The starting design is an antibody Fv modelled against a YokE-like PH domain-containing protein from Microbispora, with its heavy chain (HC) and light chain (LC) gathered around one target loop.

Target: MPLPSTVRERCRPFLDPDEVLHYLFPAYTQGANFIFAVTDRTITILHCGAFNRDRPKGVYARLPRATRIGPVNTNLDPVFRCNGMGYRVDDQYVSTILAADAEIAGAPVLPPDPEWET

Starting design: VH: QVQLVESGGGLVQPGGSLRLSCAASGLSIGDDSMNWVRQAPGKGLEWVSVINYEGYTNYADSVKGRFTISRHNSKNTLYLEMNSLRPEDTAVYYCAREAQSPDEPDFVWGQGTTVTVSS VL: DIQLTQSPSSLSASVGDRVTITCQASQDLLNDLNWYQQKPGKAPKLLIYDVSELSTGVPSRFSASGSGTDFTFTISSLQPEDIATYYCQHDGDLFDPTLTFGGGTKVEIK

Backbone model:
């Protein structure tokens, strides 16, 4: 289920005011609920407690953006390990995790200026 | 008009059994976390049990192994099966719901049903 | 398990008085502490959530603050309708959820 825009607005106060939020997805472990906020600078893991997965209550962990979230194991329900913890995630967010990880990989991109390419 | 109505309380002897019901209207109990909370005469609130939106259950140590929380989604009703009742289980029993909401916590409480355990 | 210790267990004050109640937790609550009001014969009502946020419709004479393990609830000017028992409440350990209540503070008018 996609996260509503109101959930996004509830997450903003836990981030630096000038951070640019790129990805947001819920994750679950041991009956607890979390929201991963992937910004231009961090991966901020917010906890929602056990009873209301739509309302973040505080910062569980704040990781450097270069931290890899995946790989996601999809043999059964999708799971990944991050920051020493195993998480379950809904199928719809597997591609979100892959996209986030892809943004930290790869070689430098050359400038598109044609003068440099001749 | 969200409402929770408890029923099934009464007088029971020690060692006996009782099943409490909590009928919901204006909300779907399968979507939310549902709790039982009790209050002994003249005492404070004591949490008893929870069943969350995924079916995870938990119990206070004082009732583990004796009480079972469950729900029946098509009847929109929460249950508490109480076995091996003791005098210290005497209380008003409330059901309470926390909604899945990104806004402030949205709790609804019932009016309570009284359980008296005595010889 | 997390324990919440409220003080005092009861108090008596005059209309217009400032009333202060404390709640101490056995460990850091990560901003997950609420305050409830229960009037005689009624179900509990949420007043304050996430340490200091007023629930919708709650009068501004109610406030709360705190961090870590130490929390304070205040009624700036006690009114007759504020006769009730007040509870702090926490959702238990992150991985072992409960609805944990403090022992309560009964507030009466002199």
């Amino acid at each position: 289920m996609p996260l509503p825009s109101t959930v996004r607005e509830r997450c903003r106060p836990f981030l630096d005011p000038d951070e640019v939020l790129h990805y947001l997805f819920p994750a679950y472990t041991q009956g607890a609920n979390f929201i991963f906020a992937v910004t231009d600078r961090t991966i901020t893991i917010l906890h929602c407690g056990a009873f209301n997965r739509d309302r973040p209550k505080g910062v569980y962990a704040r990781l450097p953006r270069a931290t890899r979230i995946g790989p996601v194991n999809t043999n059964l329900d999708p799971v990944f390990r991050c920051n020493g913890m195993g998480y379950r995630v809904d199928d719809q967010y597997v591609s979100t995790i892959l996209a986030a990880d892809a943004e930290i990989a790869g070689a430098p991109v050359l400038p598109p200026d044609p003068e440099w390419e001749t | 008009q969200v409402q929770l109505v408890e029923s099934g309380g009464g007088l029971v002897q020690p060692g006996g059994s009782l099943r409490l019901s909590c009928a919901a209207s204006g909300l779907s109990i399968g979507d939310d976390s549902m709790n039982w909370v009790r209050q002994a005469p003249g005492k404070g609130l004591e949490w008893v049990s929870v069943i969350n939106y995924e079916g995870y259950t938990n119990y206070a140590d004082s009732v583990k192994g004796r009480f079972t929380i469950s729900r029946h989604n098509s009847k929109n009703t929460l249950y508490l099966e109480m076995n091996s009742l003791r005098p210290e289980d005497t209380a008003v029993y409330y059901c309470a719901r926390e909604a899945q909401s990104p806004d402030e916590p949205d709790f609804v409480w019932g009016q309570g049903t009284t359980v008296t355990v005595s010889s | 398990d997390i324990q919440l210790t409220q003080s005092p267990s009861s108090l008596s004050a005059s209309v217009g008085d400032r009333v202060t109640i404390t709640c101490q937790a056995s460990q850091d609550l990560l901003n997950d502490l609420n305050w409830y009001q229960q009037k005689p014969g009624k179900a509990p009502k949420l007043l304050i959530y996430d340490v200091s946020e007023l629930s919708t419709g709650v009068p501004s004479r109610f406030s709360a603050s705190g961090s870590g393990t130490d929390f304070t609830f205040t009624i700036s000017s006690l009114q007759p309708e504020d006769i009730a028992t007040y509870y702090c409440q926490h959702d238990g350990d992150l991985f072992d959820p409960t609805l944990t209540f403090g022992g309560g503070t009964k507030v009466e008018i002199k």

The structures and outcomes here are all computed, so each verdict reflects a computational prediction of the interface rather than a measured affinity. Numbering runs sequentially along each chain.

At the center sits target F51, surrounded by HC S33 and V50 and LC D91, P97 and L99. The third HC loop hydrogen-bonds along target F51, N52 and R53. Around this core are salt bridges: LC D32 and D91 to target K57, LC D50 to target R10 and R55, and HC E54 to target R88. LC L94 and F95 lie against the target's strands.

The first step combines HC S33N with LC Y49G, and the calculation strongly disfavors it. HC S33 rests against target F51 and hydrogen-bonds to its backbone, while LC Y49 grazes target R55. The variant has no reliable pose, so any explanation is an inference: asparagine may crowd the loop, or glycine may remove support from the framework. The starting design remains the current lead.

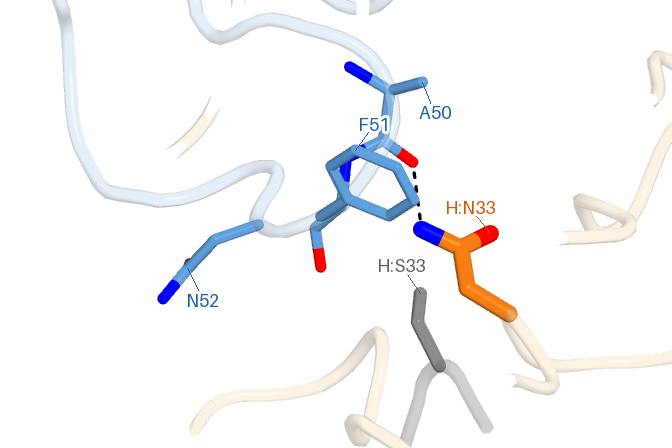
HC S33N beside target A50, F51 and N52, with the old side chain in gray, the new one in orange and the target's residues in blue. Throughout, dashed lines are the polar contacts of just the one model drawn; only those that persist from model to model count as bonds in the text.

Next come HC S33D and LC L30F, which are disfavored, though less severely. The new contacts cannot be placed with confidence. Aspartate would bring a charge beside target F51 and lose serine's hydrogen-bond donor, while phenylalanine may fit poorly where LC L30 meets target H47. Neither is kept.

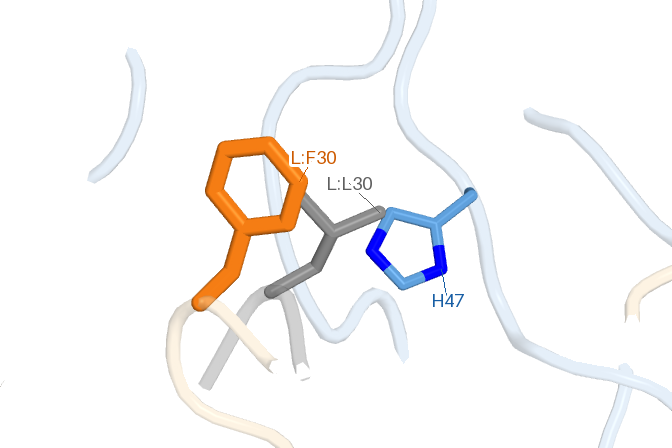
LC L30F near target H47, with the variant overlaid on the earlier pose.

HC N52D, E54M and Q100N arrive together, and the calculation favors them. HC N52 only brushed target A50, whereas the aspartate lies against target Y28 and hydrogen-bonds to it. HC M54 trades the salt bridge for packing against target Y28 and R88, a role suited to its flexible, nonpolar chain. The shorter HC N100 shifts its hydrogen bonds from the backbone of target F51 and R53 to that of R53 and D54, and also bonds to the D54 side chain.

Elsewhere, HC Y53 gains contact with target Y28 and HC Y56 with target G31, while LC L30 leaves target H47. Engaging target Y28 plausibly helps, but no substitution can take the credit alone. All three enter the current lead.

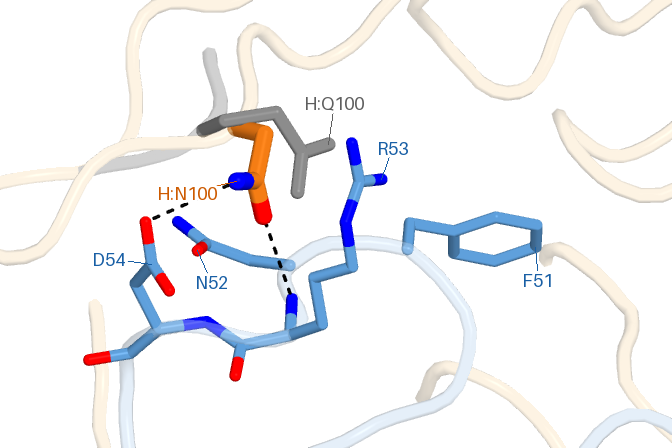
HC Q100N alongside target F51, N52, R53 and D54.

Pairing LC D32Q with LC L94W is heavily disfavored. In the current lead, LC D32 pairs with target K57, and LC L94 nestles among target A32, F34, H47 and Y60. No dependable pose emerges, but glutamine gives up the charge and tryptophan may be too large for that patch. Both are dropped.

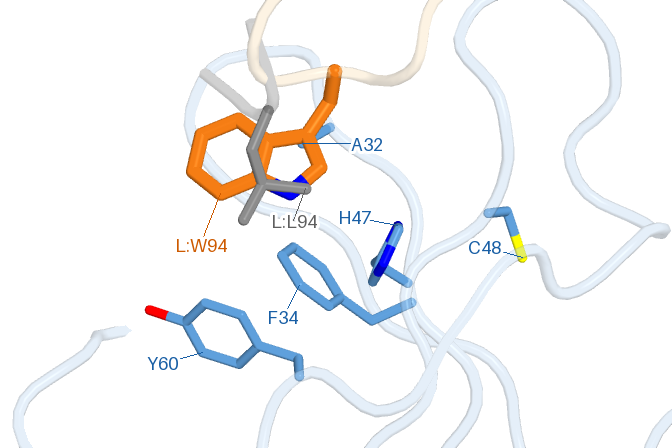
LC L94W among target A32, F34, H47 and Y60.

With HC D31Q, LC D32E and LC P97R, the calculation is essentially indifferent. HC Q31 turns a faint contact with target R53 into a hydrogen bond through its own backbone. LC E32 loses the salt bridge to target K57, but LC D50 picks one up. LC R97 lies against target A50 and F51 as the proline did, and LC D91 also reaches target A50. Gains and losses may cancel, and the current lead stays as it is.

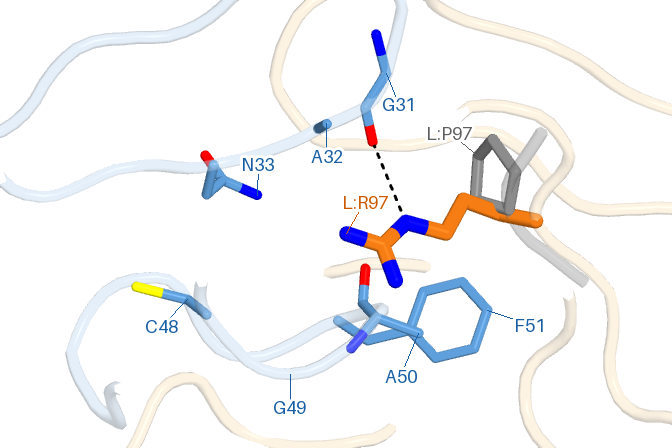
LC P97R with target A50, F51 and nearby residues.

The next step makes HC P105W and LC L99F, a pair the calculation strongly disfavors. HC P105 had rested on target R55 and LC L99 on target F51. Both replacements are bulkier aromatics, so crowding is plausible, although the pose is too uncertain to show it. The pair is set aside.

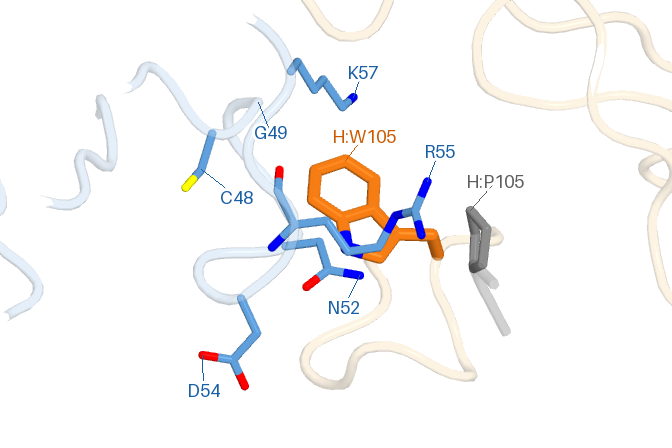
HC P105W near target N52, D54, R55 and K57, superimposed on the earlier pose.

HC Y56N with LC L94Q is disfavored by a wide margin. The tyrosine had covered target G31, and the leucine the largely aromatic patch around target F34 and Y60. Polar amides may be poor substitutes for those packing surfaces, but there is no trustworthy pose to check. The current lead holds.

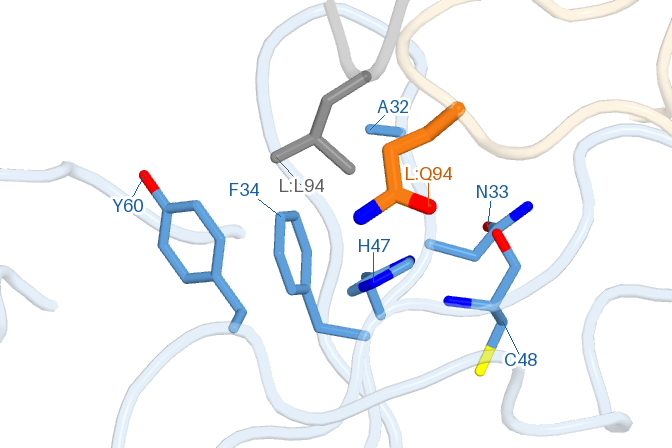
LC L94Q facing target A32, F34, H47 and Y60.

HC D52L, HC S101T and LC L99V follow, and are sharply disfavored. The variant's placement is unresolved. Leucine cannot reproduce the side-chain hydrogen bond from HC D52 to target Y28, threonine adds a branch where the HC S101 backbone bonds to target N52, and valine has less reach toward target F51. Any of these could matter, and none is retained.

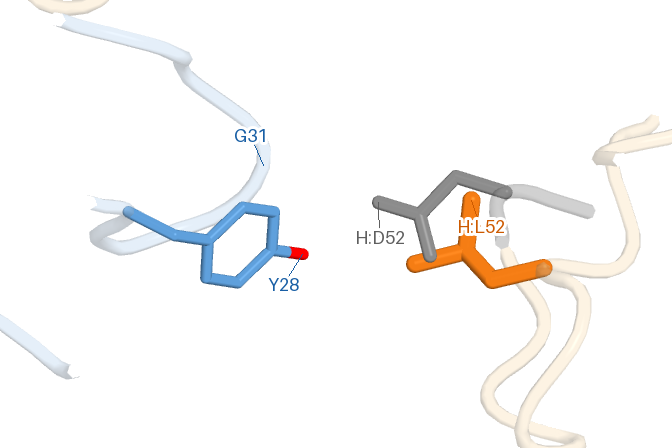
HC D52L near target Y28 and G31, with the variant placed on the earlier pose.

For HC V50I, HC P105Q and LC D91M, the result is again strongly disfavored, leaving the current lead unchanged. HC V50 and LC D91 both border target F51, and HC P105 meets target R55. Their replacements have no well-defined contacts. Methionine cannot keep the salt bridge to target K57, isoleucine may narrow the pocket, and losing proline may loosen the HC loop.

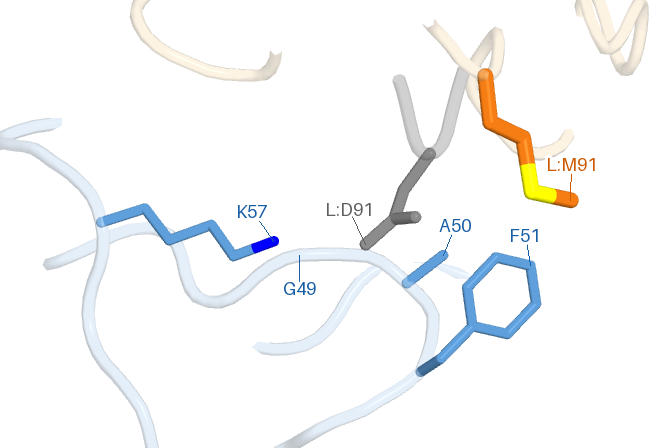
LC D91M beside target A50, F51 and K57, overlaid on the earlier pose.

HC F107W and LC L94P come next, and the calculation favors the pair. HC F107 had no consistent target contact, but the larger tryptophan reaches target F51. LC P94 keeps only target H47 from leucine's patch. Meanwhile HC E98 gains target N52 and LC F95 gains target T29, as HC N100 and P102 let go of target D54. A fuller enclosure of target F51 may outweigh the losses, and proline may help shape the LC loop. Both substitutions join the current lead.

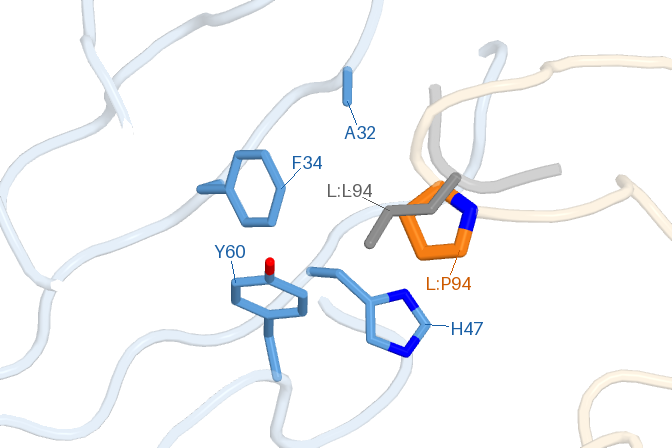
LC L94P with target A32, F34, H47 and Y60.

Combining HC S33M, HC P105D and LC F95Q is heavily disfavored. LC F95 had spread across target T29, Q30, A32, F34, Y60 and M85, a surface glutamine is unlikely to cover as well. Methionine may crowd target F51, and aspartate replaces a rigid proline beside target R55. Without a credible pose these remain guesses, and the set is discarded.

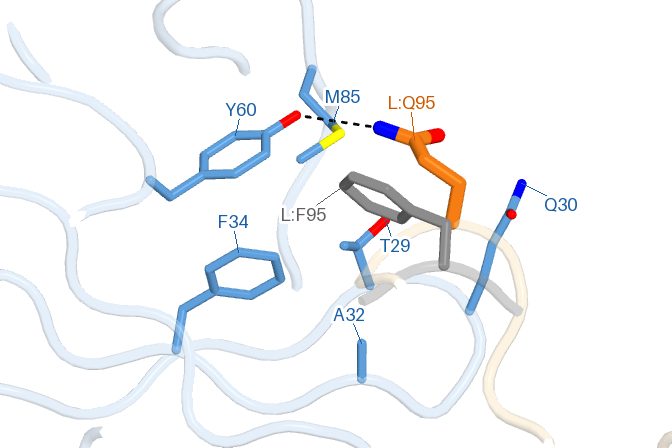
LC F95Q against target T29, Q30, A32, F34, Y60 and M85.

LC T98M and L99E make up the next step, which the calculation strongly disfavors. LC T98 only skims target F51, whereas LC L99 presses against it. The new arrangement is uncertain, but burying a carboxylate beside that ring would probably be costly. Neither carries forward.

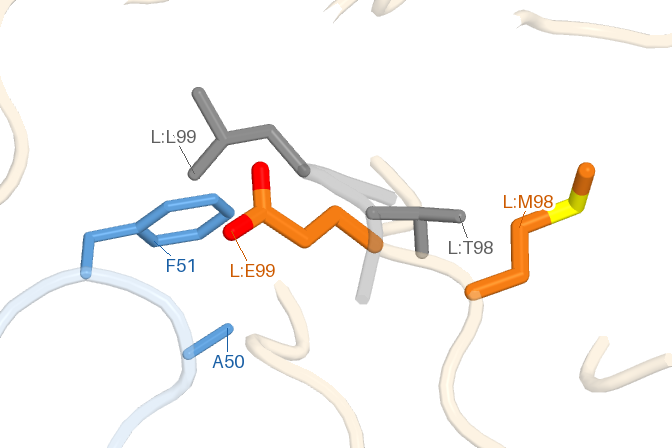
LC L99E and T98M near target A50 and F51, superimposed on the earlier pose.

HC Y53R together with LC N31D is favored. The arginine keeps tyrosine's hydrogen bond to target N33 and its packing against target R53, but loses target Y28 and brings two positive charges close together. LC position 31 has no lasting target contact before or after. HC S33 gains a hydrogen bond to the backbone of target A50, yet the contacts do not clearly explain the improvement. Both substitutions pass into the current lead.

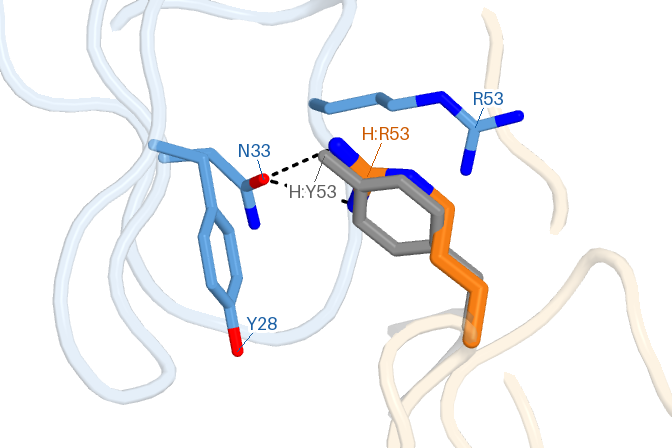
HC Y53R beside target Y28, N33 and R53.

LC D96E with LC L99V is disfavored by a large margin and is not kept. Neither acid at LC position 96 holds a target contact, valine still touches target F51, and LC F95 loses target A32. These modest changes hardly account for so large an effect. Valine may fill the pocket less well, or either substitution may shift the loop.

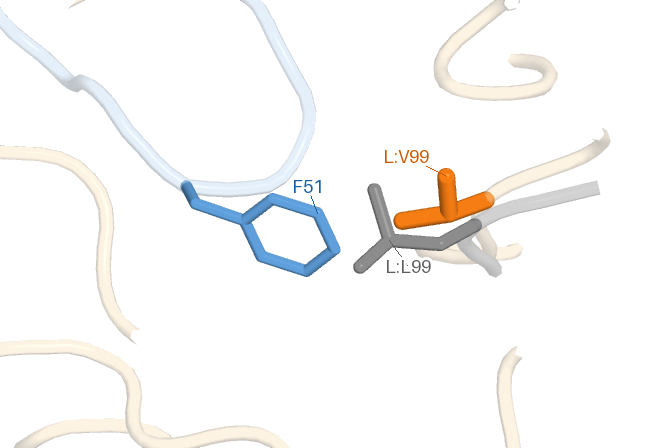
LC L99V next to target F51.

The best design overall carries HC N52D, Y53R, E54M, Q100N and F107W, plus LC N31D and L94P. The calculation strongly favors it over the start and predicts its interface with confidence.

Final design: VH: QVQLVESGGGLVQPGGSLRLSCAASGLSIGDDSMNWVRQAPGKGLEWVSVIDRMGYTNYADSVKGRFTISRHNSKNTLYLEMNSLRPEDTAVYYCAREANSPDEPDWVWGQGTTVTVSS VL: DIQLTQSPSSLSASVGDRVTITCQASQDLLDDLNWYQQKPGKAPKLLIYDVSELSTGVPSRFSASGSGTDFTFTISSLQPEDIATYYCQHDGDPFDPTLTFGGGTKVEIK

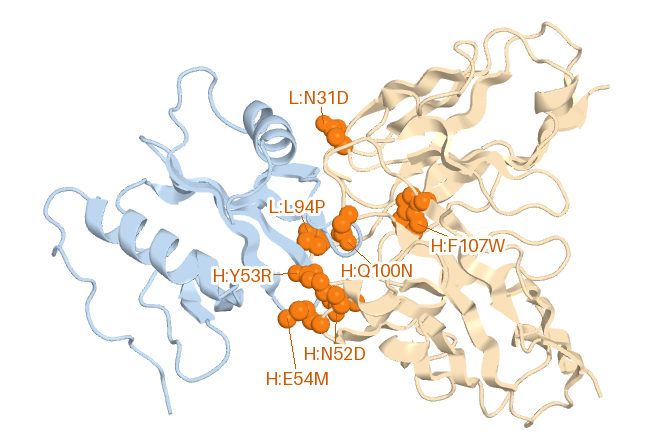
The whole final complex, with the target in pale blue, the binder in pale orange and side chains that differ from the start as orange spheres.

The predictions favor, above all, a snug pocket for target F51: nonpolar HC V50, HC W107 and LC L99, with a small serine at HC position 33. Around it, they favor hydrogen bonds from the third HC loop to target N52 and R53, an acceptor and a flexible packing group (HC D52 and M54) at target Y28, and aromatic LC F95 across the strands. Acidic LC D32, D50 and D91 complement target R10, R55 and K57, although individual salt bridges can be traded. LC position 94 accommodates leucine or proline, while variants with tryptophan or glutamine there fare poorly.

Every step that replaces HC S33, HC P105 or LC L99 is disfavored, though always alongside other substitutions. Within that limit, the predictions argue against crowding, shrinking or charging those pocket side chains, removing the proline beside target R55, and swapping broad packing surfaces for polar amides.